The starting design is an antibody Fv modelled against a WXG100 family type VII secretion target from Eubacteriales, and it lies along a helical face of that protein. All structures and outcomes below are computational predictions, which experiments might not bear out.

Target sequence: MAQTVKIDTARLERDCSQFESGIRELEKCLQEMKESVEELHQSWEGPSHDTFVSNFNQSFEQMVQAGQSLTVYLESLRQSQRDYTGCEEQVRNLIQKL

Starting design: VH: EVQLVESGGGLVQPGGSLRLSCAASGYSISDSQIHWVRQAPGKGLEWIGGIEPGLDAIIFSPKFKGRFTISADTSKNTAYLQMNSLRAEDTAVYYCARIGVYGDDDYWGQGTLVTVSS VL: DIQMTQSPSSLSASVGDRVTITCRASSSVDLLSVHWYQQKPGKAPKLLIYSASSLQSGVPSRFSGSRSGTDFTLTISSLQPEDFATYYCQQARSRYTFGQGTKVEIK

Backbone model:
């Protein structure tokens, strides 16, 4: 048999939903970290503070970008799942009309 | 240093096809996302879709899925928007952009005009 | 899909005025994925505010952003002649959506 793709669309959707829940928890954590750093910024000044803020912003940016990349990847998987389901429906409809 | 340059716009008849290119320089397109955004004359910005070549991830606005496709050629450091079955309402300036979520990822091309007219 | 509804669609103001533009999301969005852009005629959009409230590098401090629930606000504290432009909010959660835009005209 040439390449055969076996897709459990119900399980794939559950896995995507669980993955999305994980991304949302990551984003919630990132939001809380940003708020905490902003509160610290208001009460702390000086050269050590400037270094900390710079390092934090760089790390925060990378984590936000990673979360965004995961979100795009998840949506890509969902769009692929919808294409597969649509193809199955088209084949089923054709068979019914025969 | 990062630059995006769109090309391939022009005049096309309804029902026709056109392929737009987004040539990137100053970085590898494998490391980020490229998005296509259009703007009809006198109208607002409309997102079409995006690609993250490093993840093989492509997403579309539902409005354009089926007529438009997005691809990338990492060896040429170029993303593409293939537009088919063009209609008059597709007349717009088409931008490619490296749209980030944080700070330093805001790079847009100059735009390329697509005119769909008989 | 999450809709971003901007208001007003246009406004006129004098130099020095405080200008406020609102963008309402149709459902809950993560503030990290809400951005504000400025676009001048014939130019590509330029990022002003990212993640609802963070000022992009090189953007004057008279620009600020905030959130209250599903309402996101861009404020220009003292309008300058170079601020004549159209402003867009954007969300990038599931799929990207832009607000309709707000045209700011300076008298």
């Amino acid at each position: 048999m040439a390449q055969t793709v076996k897709i459990d669309t119900a399980r794939l959707e559950r896995d995507c939903s669980q993955f999305e829940s994980g991304i949302r928890e990551l984003e919630k954590c990132l939001q809380e970290m940003k708020e905490s750093v902003e509160e610290l910024h208001q009460s702390w000044e000086g050269p050590s503070h400037d270094t900390f803020v710079s390092n934090f912003n760089q790390s925060f940016e990378q984590m936000v970008q990673a979360g965004q990349s995961l979100t795009v990847y998840l949506e890509s998987l969902r769009q692929s799942q919808r294409d597969y389901t649509g193809c199955e429906e088209q084949v089923r409809n054709l068979i019914q009309k025969l | 240093e990062v630059q995006l340059v769109e090309s391939g716009g022009g005049l096309v008849q309804p029902g026709g096809s056109l392929r737009l290119s987004c040539a990137a320089s100053g970085y590898s397109i494998s490391d980020s996302q490229i998005h296509w955004v259009r703007q009809a004359p006198g109208k607002g910005l409309e997102w079409i879709g995006g690609i993250e070549p490093g993840l093989d991830a492509i997403i579309f606005s539902p409005k354009f899925k089926g007529r438009f496709t997005i691809s990338a050629d990492t060896s040429k450091n170029t993303a593409y928007l293939q537009m088919n079955s063009l209609r008059a309402e597709d007349t717009a300036v088409y931008y490619c952009a490296r749209i980030g979520v944080y700070g330093d990822d805001d790079y847009w091309g100059q735009g390329t005009l697509v005119t769909v007219s008989s | 899909d999450i809709q971003m509804t901007q208001s007003p669609s246009s406004l006129s103001a004098s130099v020095g005025d405080r200008v406020t533009i609102t963008c309402r999301a149709s459902s809950s969005v993560d503030l990290l994925s809400v951005h504000w852009y400025q676009q001048k005629p014939g130019k590509a959009p330029k990022l002003l505010i990212y993640s609802a409230s963070s000022l992009q590098s090189g953007v004057p401090s008279r620009f600020s952003g905030s959130r209250s629930g599903t309402d996101f606000t861009l404020t220009i504290s003292s309008l300058q002649p170079e601020d004549f432009a159209t402003y867009y909010c954007q969300q990038a959660r599931s799929r990207y959506t832009f607000g309709q835009g707000t045209k700011v005209e300076i008298k």

Numbering is sequential along each chain, without an antibody scheme. Binder residues are marked VH or VL, and unmarked residues belong to the target. CDR-H2 and its adjoining framework cover the stretch from S69 to D83, CDR-H3 meets F60 through Q68, and the VL loops reach across to R24, E27, Q31 and K34. Each design is made from, and compared with, the best one so far, called the baseline.

The first design combines VH V101A with VL R93T. The valine rests against V64 and Q68, while the arginine pairs with E27 and lies beside the similarly charged R24. The combination is predicted to be very harmful, and the model cannot place the binder with confidence. Shortening both side chains plausibly costs nonpolar contact and a salt bridge at once.

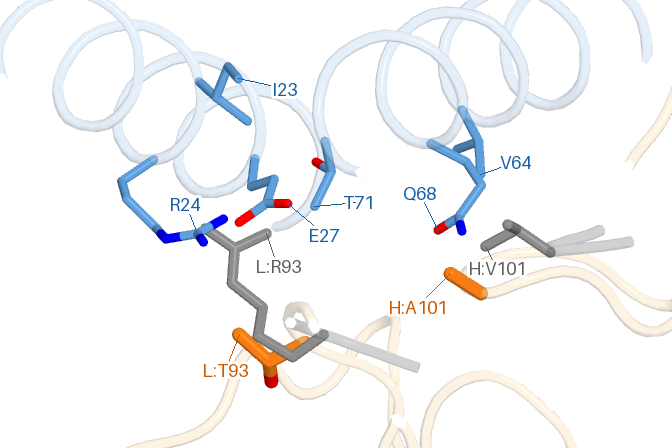
VL R93T and VH V101A near target R24, E27, V64 and Q68, with old side chains gray, new ones orange and target residues blue. Throughout, dashed lines are the polar contacts of just the one model drawn; the text follows the consensus of the predictions, so the two can differ.

VH Y102D replaces a ring that lies on F60 and E61, and VL A92G trims a residue grazing Q68. This design underperforms in silico and has no dependable pose. An aspartate would offer little to F60 and could repel E61, although the glycine may also loosen CDR-L3.

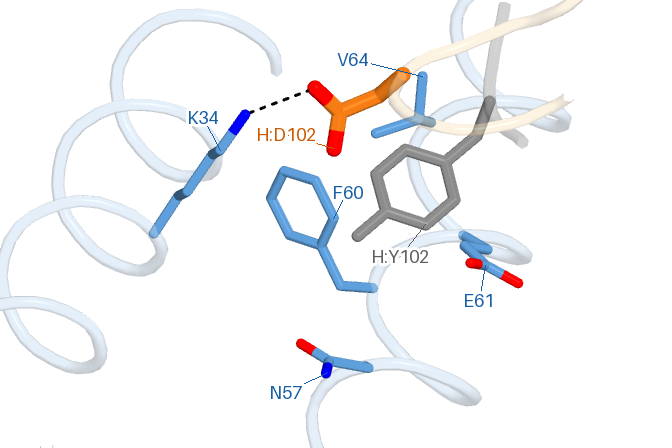
VH Y102D with target F60, E61 and V64.

Next, VH Q33A shortens the glutamine against V72, and VH Y102F removes the hydroxyl from the ring at F60 and E61. The pair underperforms severely in silico, leaving the binding mode uncertain. Since phenylalanine preserves the ring, a gap beside V72 is a reasonable suspect, but neither mutation is tested alone.

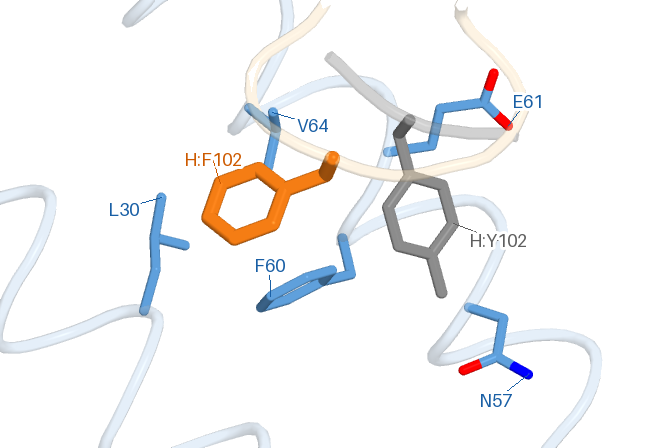
VH Y102F with target F60, E61 and V64.

VH Y102S takes that ring away from F60 and E61 entirely. It comes with VL S51D, at a serine engaging K34 through a backbone hydrogen bond. Together they are predicted to be harmful, and no reliable placement emerges. Any attraction between aspartate and K34 may be too little to offset the lost aromatic surface.

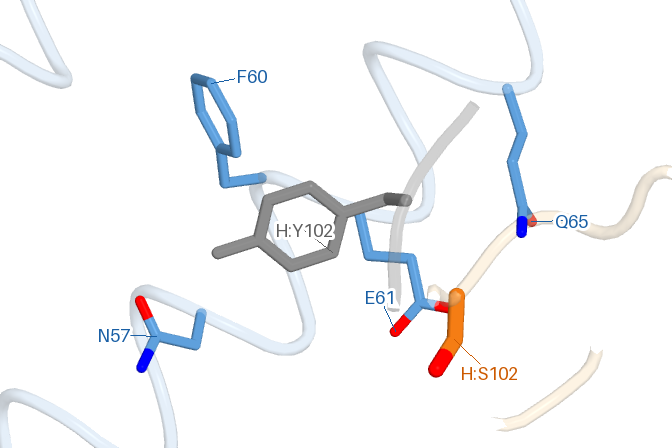
VH Y102S overlaid on the baseline pose, near target F60 and E61.

VH I59Y alters the isoleucine nestled among V72, E75 and S76, while VL R95T replaces an arginine that pairs with E75 but sits close to R82. The design underperforms by a wide margin in silico. Its pose is unresolved, but crowding by the tyrosine and loss of the salt bridge could both disturb the region around E75.

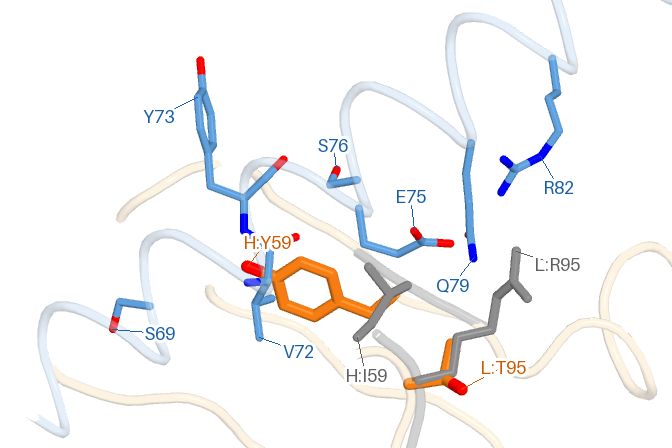
VH I59Y and VL R95T overlaid on the baseline pose, near target V72, E75, S76 and R82.

Within CDR-H2, VH L55K changes the leucine covering S69 and Y73, and VH I58P changes a residue with a backbone hydrogen bond to S76. The prediction is that these are very harmful, with no trustworthy pose. Lysine would bring charge into a largely nonpolar contact, and proline, which lacks an amide hydrogen and restricts the backbone, could upset the bond to S76.

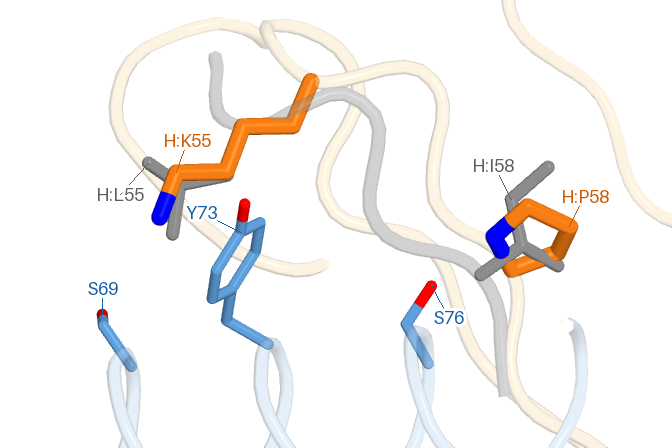
VH L55K and VH I58P overlaid on the baseline pose, near target S69, Y73 and S76.

Another design pairs VH I58P, at the S76 contact, with VH Y102F, at F60 and E61. It underperforms in silico, again without a secure placement. The loss is smaller than when either mutation had its earlier partner, suggesting that VH Q33A and VH L55K added damage of their own.

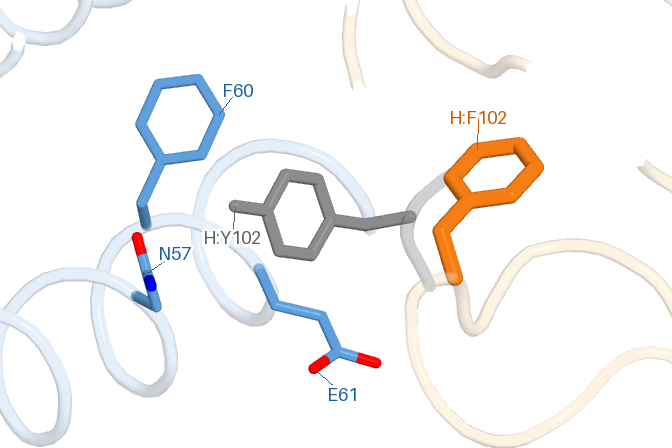
VH Y102F overlaid on the baseline pose, near target N57, F60 and E61.

VH I58Y puts a ring at the position bonded to S76, and VL S53H enlarges a serine that only brushes K34. These mutations are predicted to be strongly harmful, and the binder's position becomes uncertain. The original contacts do not explain so large a loss, since tyrosine could keep a backbone bond.

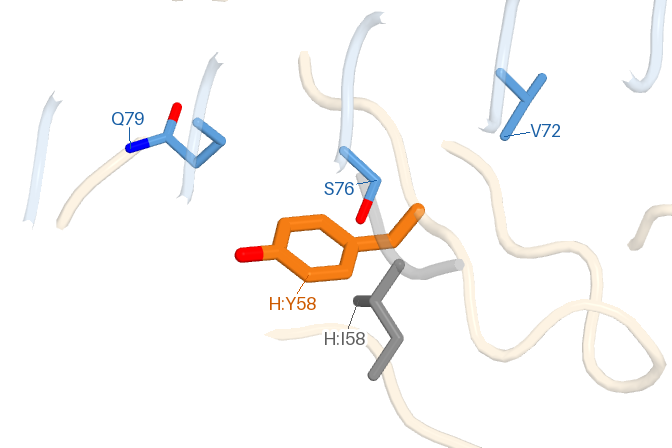
VH I58Y with target V72, S76 and Q79.

VL L31I reshapes the leucine against Q31, and VL S51R replaces the serine bonded to K34. In silico, the result underperforms and yields no convincing pose. Arginine beside lysine may be repulsive, though an effect of the isoleucine cannot be excluded.

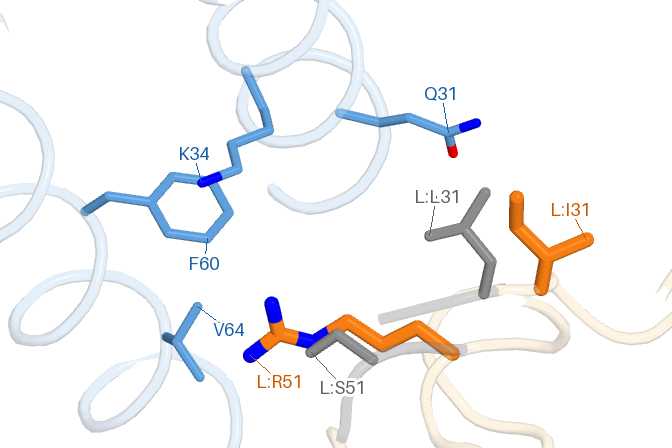
VL L31I and VL S51R with target Q31 and K34.

In CDR-H3, VH V101P replaces the valine on V64 and Q68, and VH D105M replaces an aspartate in marginal contact with Q65. This design outperforms the start in silico and becomes the baseline, carrying both mutations forward. The proline settles against E61 and Q65, while the methionine makes no lasting contact. VH Y102 gains a hydrogen bond to E61 and VH D31 a backbone bond to Q65, although VL R93 loses its salt bridge to E27. Proline may hold the loop in a useful shape, and removing a negative charge may also suit this acidic part of the target.

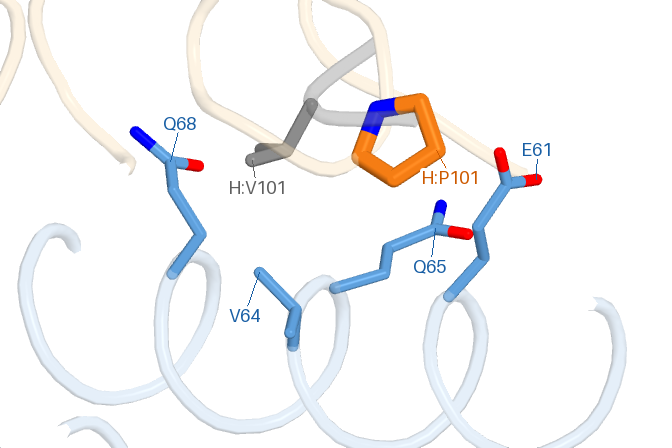
VH V101P with target E61, V64, Q65 and Q68.

VH P101Y then replaces the proline on E61 and Q65. Alongside it, VH Y102W enlarges the tyrosine, which now touches F60, E61 and V64 and hydrogen bonds to E61. The pair is predicted to be very harmful, and the model finds no firm pose. Adjacent bulky rings may not fit, and both the proline's constraint and the original hydroxyl are gone.

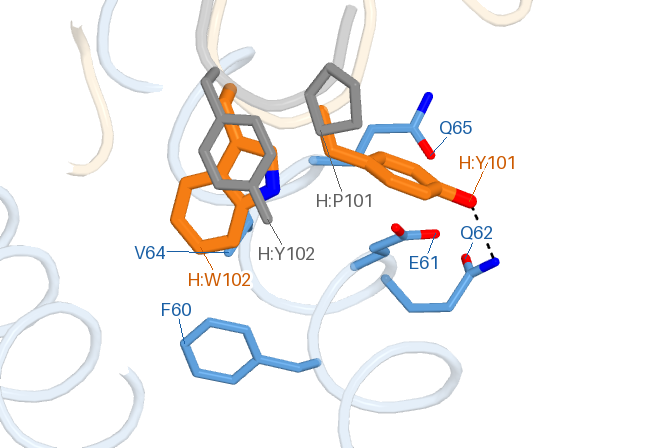
VH Y102W and VH P101Y with target F60, E61, V64 and Q65.

VH I59V removes a carbon from the contact with V72, E75 and S76, while VH G103K adds a long side chain at a glycine skimming Q68. The design underperforms heavily in silico and cannot be placed reliably. The valine is a modest change, so lysine may be the greater disturbance if the loop needs glycine's small size or flexibility.

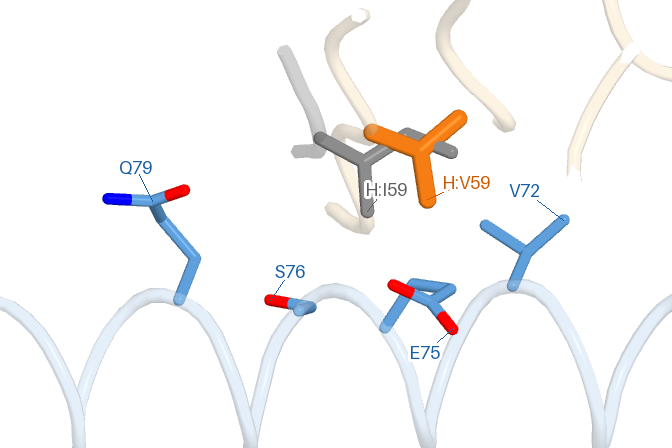
VH I59V with target V72, E75, S76 and Q79.

VL L31G removes a leucine that by now scarcely reaches Q31, and VL R93F replaces the arginine lying against R24. The combination is predicted to be harmless but no better, so it is not kept. The glycine has no persistent contact, while the phenylalanine rests on R24 and forms a backbone hydrogen bond with it. Relief of charge repulsion may be offset elsewhere, as VH D31 loses its bond to Q65 and VH L55 leaves S69.

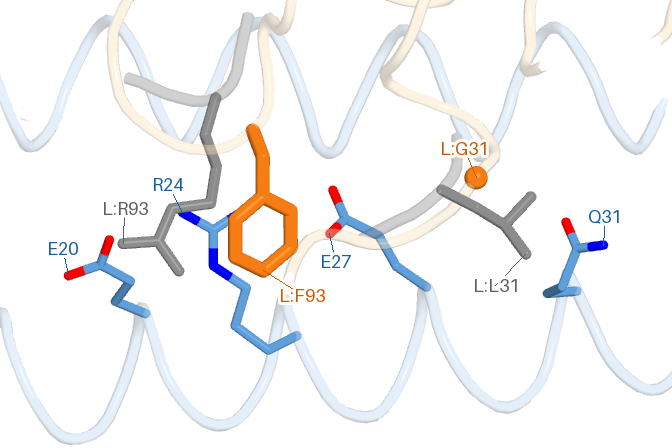
VL R93F and VL L31G with target R24, E27 and Q31.

VH E52H replaces a glutamate hydrogen bonded to S69, and VL S33Y enlarges a serine with no regular target contact. The pair is predicted to be helpful, and both mutations enter the baseline. The histidine only grazes S69, but the tyrosine lies against E27 and Q68 and hydrogen bonds to E27. VL R93 also recovers its salt bridge to E27. The tyrosine is the likelier source of the gain, since it spans two target helices where serine contributed little.

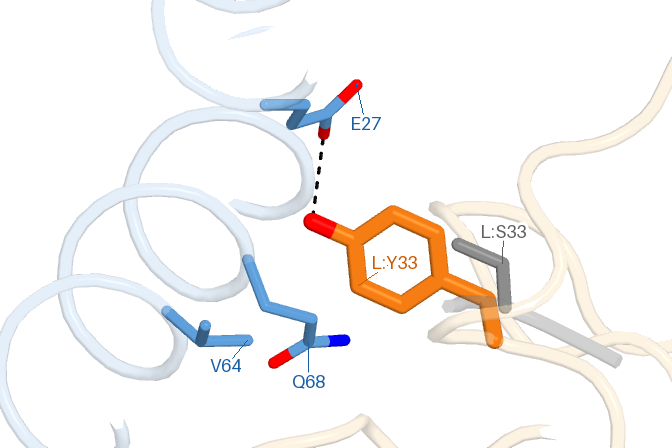
VL S33Y with target E27, V64 and Q68.

VL D30S removes a negative charge near E27. It is combined with VL R93Y, at the arginine that sits against R24, pairs with E27 and now has a backbone bond to Q68. This design outperforms the baseline in silico and replaces it. The serine lightly touches Q31, the tyrosine lies on R24 with a backbone hydrogen bond, and VH K65 gains a bond to the backbone of Q79. Removing like-charge encounters at both E27 and R24 plausibly outweighs the lost salt bridge. The ring behaves much as phenylalanine did, so it cannot be credited alone.

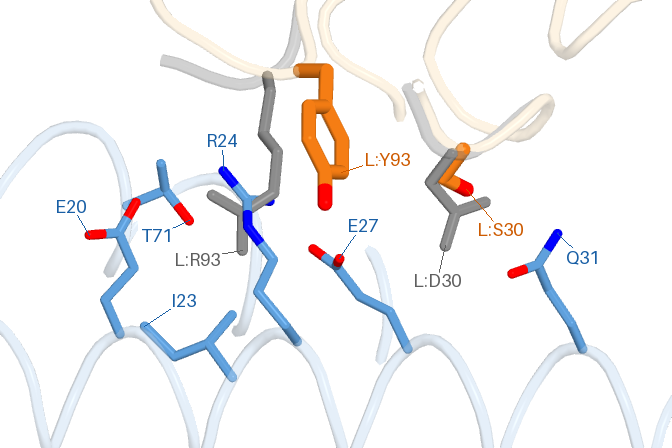
VL R93Y and VL D30S with target R24, E27 and Q31.

VH Q33A is tried on this baseline, where the glutamine touches V72 and hydrogen bonds to Q68. With it, VH P101V restores valine in place of the proline on E61 and Q65. The result is predicted to be very harmful and lacks a credible pose. Alanine cannot make the side-chain bond, and valine may let CDR-H3 relax.

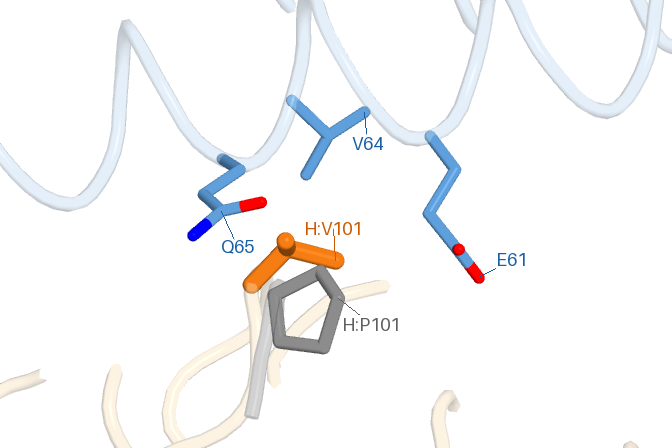
VH P101V overlaid on the baseline pose, near target E61, V64 and Q65.

VH P101V, at the contact with E61 and Q65, is also paired with VH H52D, at the histidine on the edge of S69. This design underperforms sharply in silico. The aspartate just reaches S69 and V72, the valine touches E61, V64 and Q65, and VH Y102 regains F60. However, VH Q33 and VL Y96 both lose their hydrogen bonds to Q68, and VH I59 comes away from V72. Those central contacts appear to matter more than the ones gained. Both reversions to valine fare badly, which supports a role for proline without isolating it.

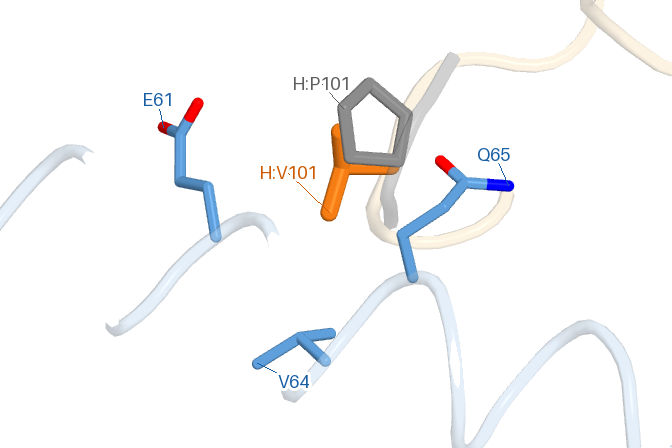
VH P101V with target E61, V64 and Q65.

The best design overall carries VH E52H, VH V101P and VH D105M together with VL D30S, VL S33Y and VL R93Y. It outperforms the start by a large margin in silico, although its predicted interface is only moderately confident.

Final design: VH: EVQLVESGGGLVQPGGSLRLSCAASGYSISDSQIHWVRQAPGKGLEWIGGIHPGLDAIIFSPKFKGRFTISADTSKNTAYLQMNSLRAEDTAVYYCARIGPYGDMDYWGQGTLVTVSS VL: DIQMTQSPSSLSASVGDRVTITCRASSSVSLLYVHWYQQKPGKAPKLLIYSASSLQSGVPSRFSGSRSGTDFTLTISSLQPEDFATYYCQQAYSRYTFGQGTKVEIK

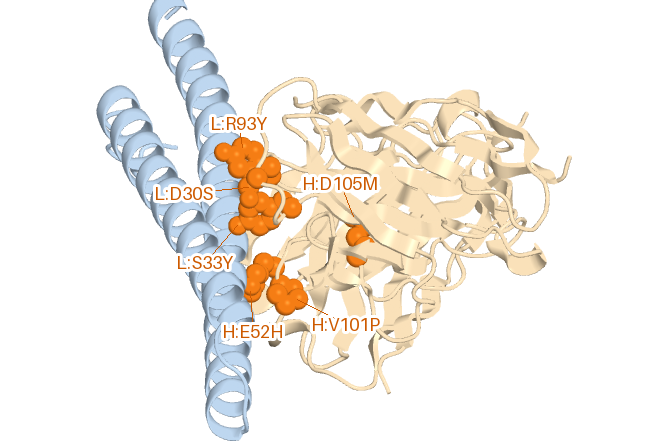
The final complex, with the target pale blue, the binder pale orange and side chains that differ from the start as orange spheres.

For this target, the predictions favor a binder that offers hydrogen bonds to Q68, here from VH Q33 and VL Y96, and covers the neighboring nonpolar surface. Aliphatic side chains at VH L55, VH A57 and VH I59 suit the patch around V72 and Y73. Beyond it, VH I58 and VH F60 make backbone bonds with S76 and Q79, while VL R95 and VH K65 supply positive charge for E75 and D83. At E61 and V64, the favored arrangement is the compact VH P101 followed by VH Y102, whose ring packs and whose hydroxyl can bond. VL L32 covers F60, VL Y33 links E27 with Q68, and neutral residues at VL S30 and VL Y93 suit the mixed charges of E27 and R24.

Because every mutation came with a partner, the cautions are inferences. The predictions argue against like charges near R24, E27, K34 or E61, against shortening VH Q33, and against replacing VH Y102, VH I58 or VH I59. They also discourage crowding CDR-H3 or giving up its proline.